Designing an antibody against a stress-response A/B barrel protein

A leucine on a helix of the target, a stress-response A/B barrel domain-containing protein, sits cupped between the heavy and light chains of the starting antibody Fv. All structures and binding effects described here are computed, and none has been measured.

Target sequence: MVEHVVLFKWKDDASAEAIEEVGRSIIALKDKVPGIIDLAYGEDFTKTRSQGFTHTLVVRMANKETVAFYDSHPEHVKVVTQIRLILDKILAMDIETPRHLPN

Starting antibody: VH: EVQLVQSGAEVKKPGESLKISCKGSGYTYDFFLIGWVRQMPGKGLEWMGIIIPEKNMIRYSPSFQGQVTISADKSITTAYLQWSSLKASDTAMYYCARGPDESSLLSFGLWGQGTLVTVSS VL: DIVMTQTPLSSPVTLGQPASISCRSSQSLDAIDGQDGLSWLQQRPGQPPRLLIYEVSKRHSGVPDRFSGSGAGTDFTLKISRVEAEDVGVYYCMQTFQVPFTFGGGTKVEIK

Co-folded model of the target and the binder:
Amino acid sequence: MVEHVVLFKWKDDASAEAIEEVGRSIIALKDKVPGIIDLAYGEDFTKTRSQGFTHTLVVRMANKETVAFYDSHPEHVKVVTQIRLILDKILAMDIETPRHLPN
Amino acid sequence: EVQLVQSGAEVKKPGESLKISCKGSGYTYDFFLIGWVRQMPGKGLEWMGIIIPEKNMIRYSPSFQGQVTISADKSITTAYLQWSSLKASDTAMYYCARGPDESSLLSFGLWGQGTLVTVSS
Amino acid sequence: DIVMTQTPLSSPVTLGQPASISCRSSQSLDAIDGQDGLSWLQQRPGQPPRLLIYEVSKRHSGVPDRFSGSGAGTDFTLKISRVEAEDVGVYYCMQTFQVPFTFGGGTKVEIK
């Protein structure tokens, strides 16, 4: 089980409409890229320890091979394109953990 | 084949309006970007802005924000660059460009032939 | 804004000899999702720009293998292994990592 975690900060001059449109495109990946087990995207609500990042994406996938497939998938490339139009900062990590096995 | 065809050369006077076009052909209507690039006589390339027609997402370079309008008509695969009041300093070659395929949309592999705009009294 | 600094401004070269063009960004262009934001363009005299290299090192379709790109982070290089007469023109690096997208100032390659 793999968790793909991404933190975003959007540029100050990006409109609220553009930020929301990118968010919709990110969320729609769940239905467009095979192999996504679960996907969550949203704005940080505690805000005090985010180091300037404002939004988080978590994508759960079965294994490392699925992550590579996701990265190169045309629908993912389209979303990355939109992200870069408004992106200020990004931080990403991929983790693999056995504790995600269901009981 | 995939190509971008721009509207013809323009000779204008200061204060006049202008709308130039960039029409795509030979590619499928999926997702794409159209970028606009200025090249002043004898100078380098300057990115003006970009549009994603499907999402109606438009971003301008700060130098061009408020100076031009970028738009598109998805139904005829055409992007536009528009001035409400031309200045002599707008004299330049203007290119449109887009990515050549779905997996490489941020590489501008396809360029129009250019539209020469001359603004003089 | 990401500033692209390109050197040299002019590269006169003997036909058949190598040429090397450098581009330095004011901040890292490393991609996080498998796309680098660095391209190289060629503009022959009187022609529109033409894509040579994308994602730092990938040759665009139809580009001869004498063109190669390399680099990481803030430092990038375009090499022409053996300059031919048709390679005369101005070469630009371009970053598409962050809006506003920006070009280097250009390098003129000419035969001496």

Antibody residues carry H: or L: for the heavy or light chain and are numbered sequentially along each; target residues have no prefix. The leucine is Leu85, surrounded by H:Ile50, H:Ile52, H:Met57 and H:Arg59 from CDR-H2 and by L:Val99 and L:Phe101 from CDR-L3. Each step mutates the template, the best design so far.

What does H:D30S/H:S103D/L:D33N do? It is predicted to be neutral, and the template stays. The heavy-chain mutations remove faint contacts, from CDR-H1 to Lys78 and from CDR-H3 to Val77. In CDR-L1, the uncharged L:Asn33 only grazes Val80, where the aspartate rested. These contacts seem to contribute little, though a new backbone hydrogen bond from L:Val99 to Lys11 may compensate.

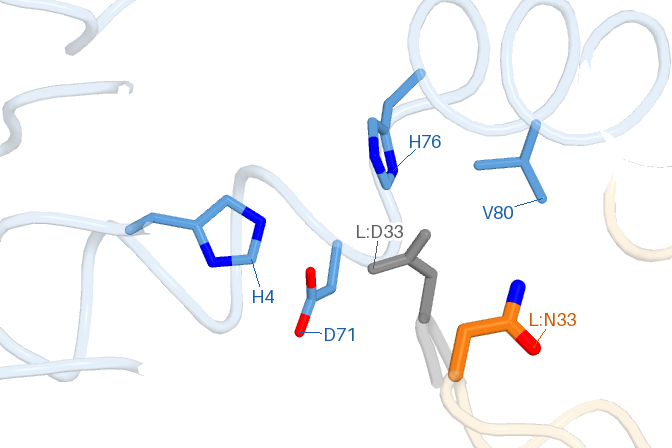
L:D33N near His76 and Val80, with the old side chain gray, the new one orange and target residues blue. In every panel, a dashed line is a polar contact in that particular model; the text follows the consensus of the predictions, so the two can differ.

How does H:D30G/L:I32D fare? Predicted binding is about the same, so neither mutation is kept. The glycine gives up a light touch on Lys78, while L:Asp32 lies against Ala92 instead of Ile90 on a target strand. The original hydrophobic pairing of isoleucines appears dispensable.

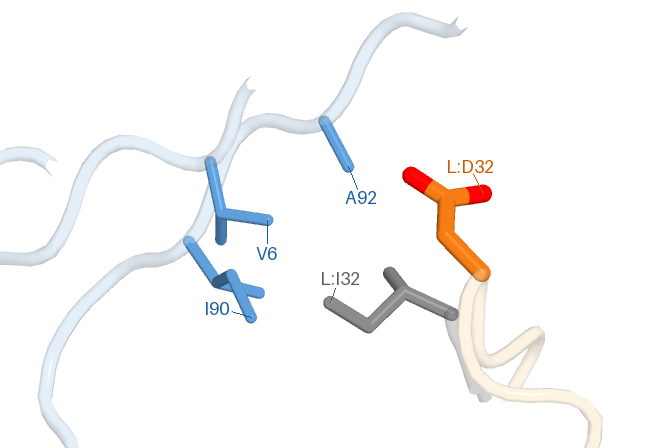
L:I32D beside Val6, Ile90 and Ala92.

What about the more hydrophobic H:R59V/H:S103L/L:D33L? This is also predicted to be neutral and is set aside. H:Val59 still meets Leu85, but lacks the arginine's salt bridge to Asp13 and hydrogen bond to the Leu85 backbone. Meanwhile H:Leu103 settles on Pro74 and Val77, and L:Leu33 on Val80 and Ile90. Added nonpolar contact may offset the polar losses.

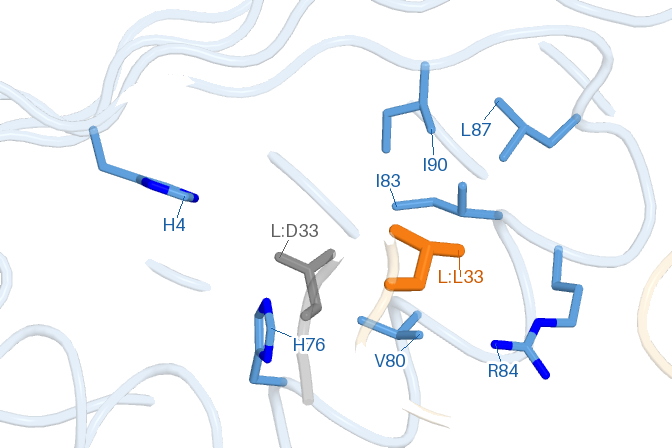
L:D33L among target residues including Val80, Arg84 and Ile90.

Does reversing a charge with L:D33R matter? Predicted binding hardly moves, and the template is unchanged. The arginine leaves Val80 to form salt bridges with Asp71 and Asp94. Pairing charges means stripping water from them, a cost that could cancel the attraction here.

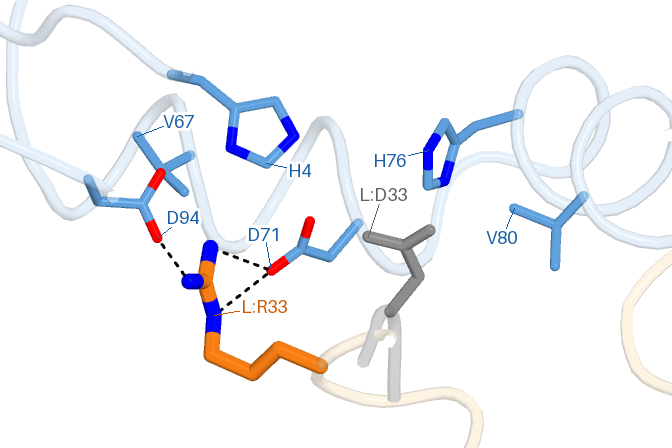
L:D33R with Asp71, Val80 and Asp94.

What follows from H:K55N/H:S103I? The pair is predicted to be neutral and is not retained. H:Lys55 had a salt bridge to Glu21 and a hydrogen bond to Ser25; the shorter asparagine bonds to Gln82 instead, perhaps an even trade. H:Ile103, despite its bulk, only brushes Val77, as the serine did.

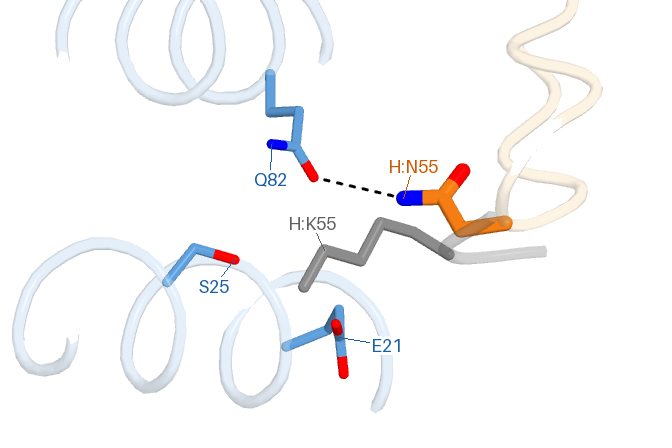
H:K55N facing Glu21, Ser25 and Gln82.

How does the complex respond to H:L33Q/H:S103Y/L:F97Y? This design is predicted to bind better and becomes the template. H:Tyr103 lies against Pro74, and aromatic rings often pair well with proline. H:Gln33 loses a marginal contact with Thr81, and L:Tyr97 skims Arg84 as the phenylalanine did. The proline contact is a plausible contributor, but leucine also reached Pro74 without a net gain, and this step cannot separate its mutations.

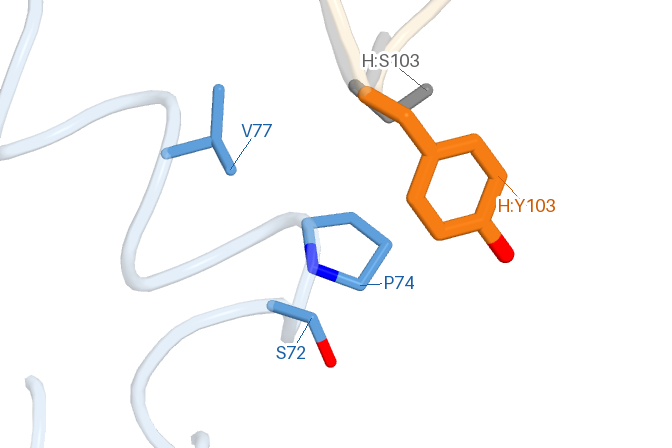
H:S103Y next to Ser72, Pro74 and Val77.

What happens with L:Y97D/L:V99L in CDR-L3? Predicted binding is weaker, so the template stays. L:Asp97 makes no salt bridge with nearby Arg84, and L:Leu99 keeps Leu85 but loses the backbone hydrogen bond to Lys11. CDR-L1 also lets go of contacts with Ala92, Val80 and Asp71. These losses may outweigh a new salt bridge between H:Asp30 and Lys78.

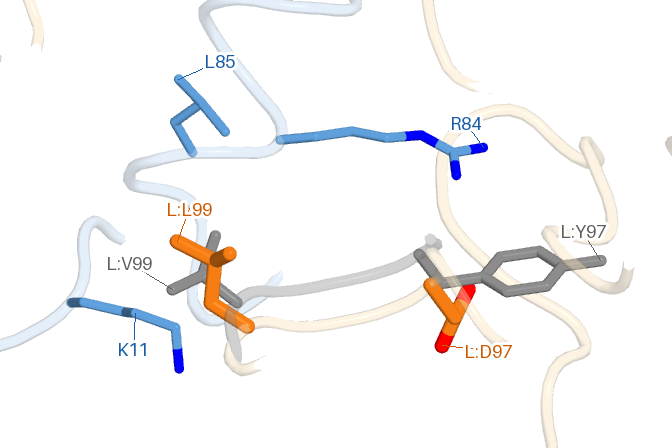
L:Y97D/L:V99L with Lys11, Arg84 and Leu85.

And the glutamates of H:F31E/L:D36E? They are predicted to be deleterious and are dropped. H:Phe31 rested against Lys78, whereas H:Glu31 finds no lasting partner despite its complementary charge. L:Glu36 remains at the fringe of Arg84, and H:Lys55 loses its bond to Ser25. A ring may suit the lysine's long hydrocarbon stem better than an acid does, although neither mutation is tested alone.

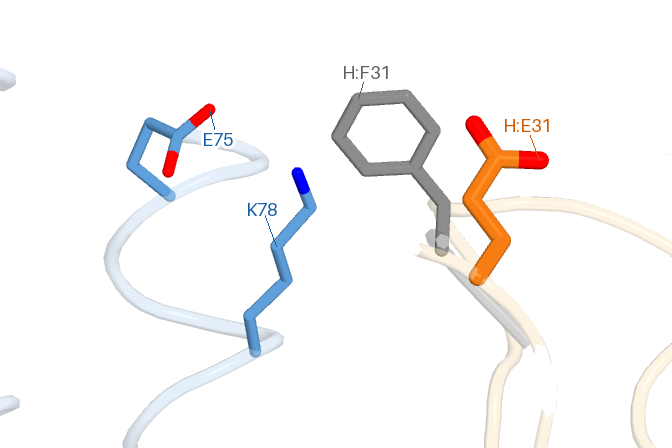
H:F31E near Glu75 and Lys78.

What is the effect of L:Y97E/L:F101G? It is predicted to destabilize the complex greatly, and the template stands. L:Glu97 does form a salt bridge with Arg84, but glycine removes the ring that lightly touched Leu85, and L:Gln35 loses Asp71 and Val80. L:Phe101 lies where the antibody's variable domains usually meet, so its removal may undermine the whole cup around Leu85.

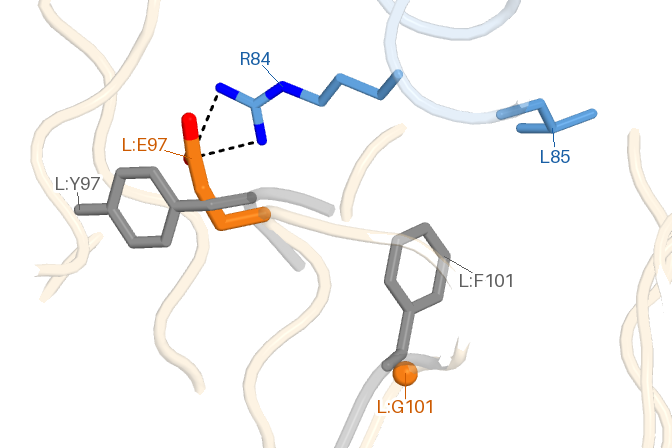
L:Y97E/L:F101G beside Arg84 and Leu85.

Where does H:P100V/L:D33E lead? Predicted binding is stronger, and both mutations enter the template. L:Asp33 had been touching Val80 and pairing with Arg84. Longer by a methylene, glutamate hydrogen-bonds to His4 and His76 and leans on the latter. L:Val99 also gains a backbone-to-backbone bond with Arg84. The extra reach may explain the gain, though H:Val100, with no stable target contact, could help by reshaping CDR-H3.

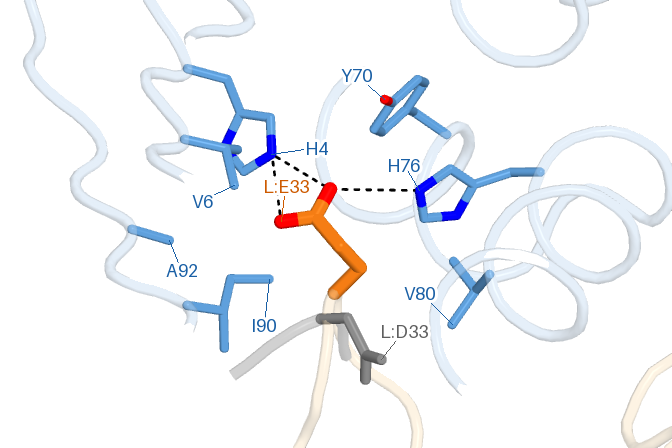
L:D33E among target residues including His4, His76 and Val80.

What comes of H:R59Y/H:S104R? The design is predicted to bind much worse and is discarded. H:Tyr59 contacts Leu85 and Ile86 but forfeits the Asp13 salt bridge and the bond to the Leu85 backbone, while H:Arg104 only grazes Val77. Since valine lost the same bonds in a neutral step, their loss alone is an unlikely explanation. The bulky ring may displace its neighbors, as H:Ile52 comes off Leu85 and H:Phe31 off Lys78.

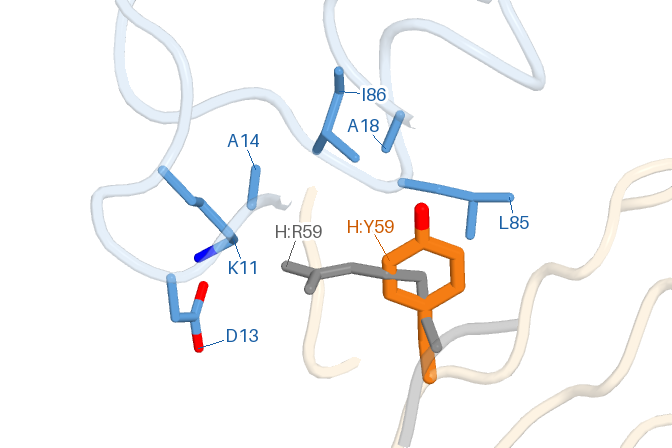
H:R59Y with Asp13, Leu85 and Ile86.

Does H:T28G change anything? It is predicted to be neutral and is not carried forward. Neither residue at this CDR-H1 position engages the target. H:Phe32 takes over Lys78 from H:Phe31, which suggests that the loop can shift at little cost.

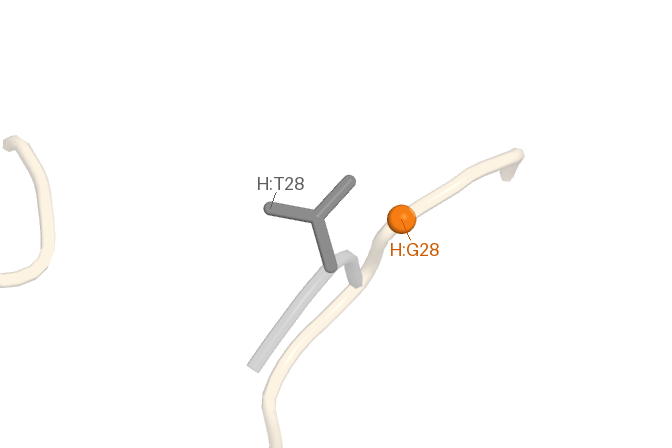
H:T28G, with no target residue close enough to draw.

How about L:A31P in CDR-L1? It is predicted to be beneficial and joins the template. Like the alanine, the proline makes no lasting target contact, so the effect is presumably indirect. By restricting the backbone, it may hold the loop in a useful shape. Elsewhere L:Thr96 gains a hydrogen bond to Arg84 as L:Val99 loses its own, L:Phe101 closes on Leu85, and L:Glu33 approaches the like-charged Asp71.

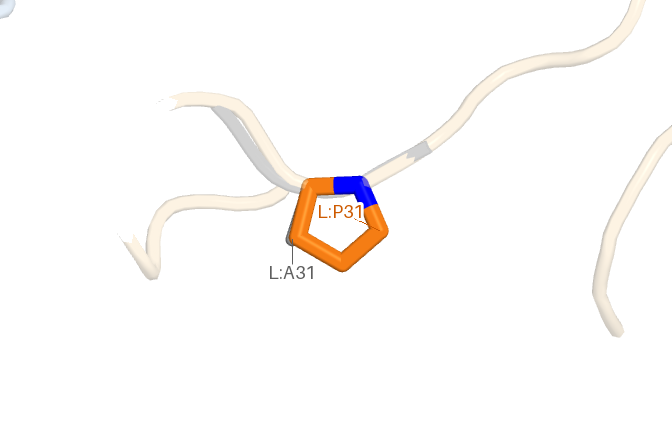
L:A31P, with no target residue near enough to show.

What does a ring bring in H:M57Y? Predicted binding is essentially unchanged, and methionine stays. The tyrosine keeps Leu85 but gives up Val22 and Gln82, suggesting that Leu85 is the contact that counts most at this position.

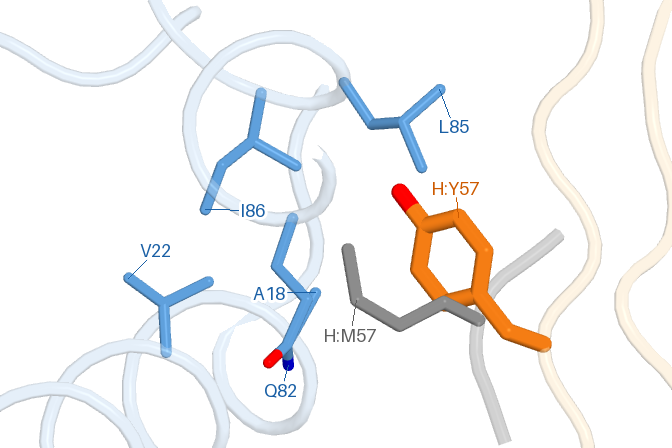
H:M57Y near Val22, Gln82 and Leu85.

How does L:E33D/L:Q35G/L:V56I turn out? Predicted binding is far weaker, and the template is retained. The shorter L:Asp33 returns to Arg84, abandoning His4, Val6 and His76. L:Gly35 bonds to Arg84 through its backbone but has no side chain to cover Val77 and Val80, and L:Thr96 loses a bond to Arg84. L:Ile56 in CDR-L2 stays clear of the target, so the CDR-L1 mutations are the likelier cause.

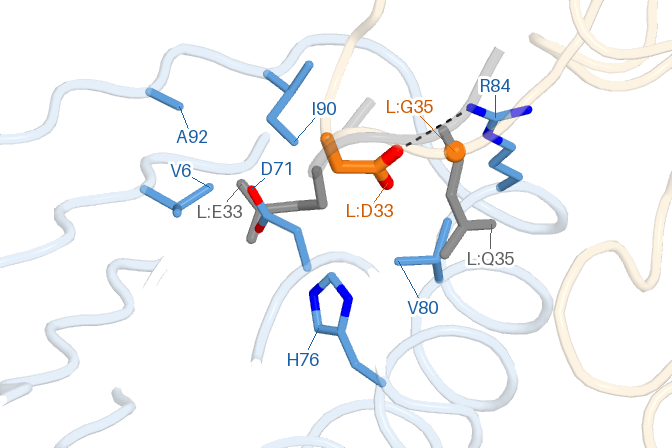
L:E33D/L:Q35G with Val6, His76, Val80 and Arg84.

The best design overall carries H:L33Q/H:P100V/H:S103Y/L:A31P/L:D33E/L:F97Y and is predicted to bind far better than the starting antibody.

Final antibody: VH: EVQLVQSGAEVKKPGESLKISCKGSGYTYDFFQIGWVRQMPGKGLEWMGIIIPEKNMIRYSPSFQGQVTISADKSITTAYLQWSSLKASDTAMYYCARGVDEYSLLSFGLWGQGTLVTVSS VL: DIVMTQTPLSSPVTLGQPASISCRSSQSLDPIEGQDGLSWLQQRPGQPPRLLIYEVSKRHSGVPDRFSGSGAGTDFTLKISRVEAEDVGVYYCMQTYQVPFTFGGGTKVEIK

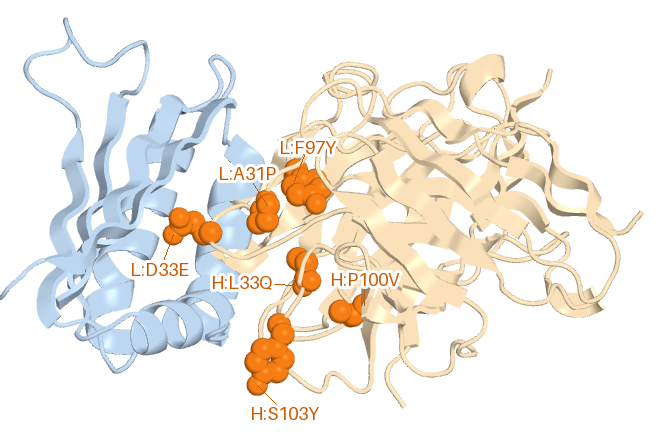
The final complex, with the target pale blue, the antibody pale orange and side chains that differ from the start as orange spheres.

The predictions favor a hydrophobic cup around Leu85, built from H:Ile50, H:Ile52, H:Met57, L:Val99 and L:Phe101, with H:Arg59 and H:Lys55 pairing with Asp13 and Glu21 at its rim. Those salt bridges appear replaceable in some combinations. Along the helix leading to Leu85, the favored side chains are aromatic or aliphatic: H:Tyr103 on Pro74, H:Phe31 on Lys78, and H:Leu105 and H:Leu106 around Thr81.

In the light chain, the predictions favor a glutamate at L:33, long enough to reach His4 and His76, with proline at L:31 behind it, L:Gln35 over Val77 and Val80, and L:Thr96 bonded to Arg84. They disfavor combinations that put glycine at L:35 or L:101, an acid at H:31 or L:97, or tyrosine at H:59 alongside arginine at H:104. A new salt bridge is by itself a poor guide to stronger predicted binding, especially when existing packing is lost with it.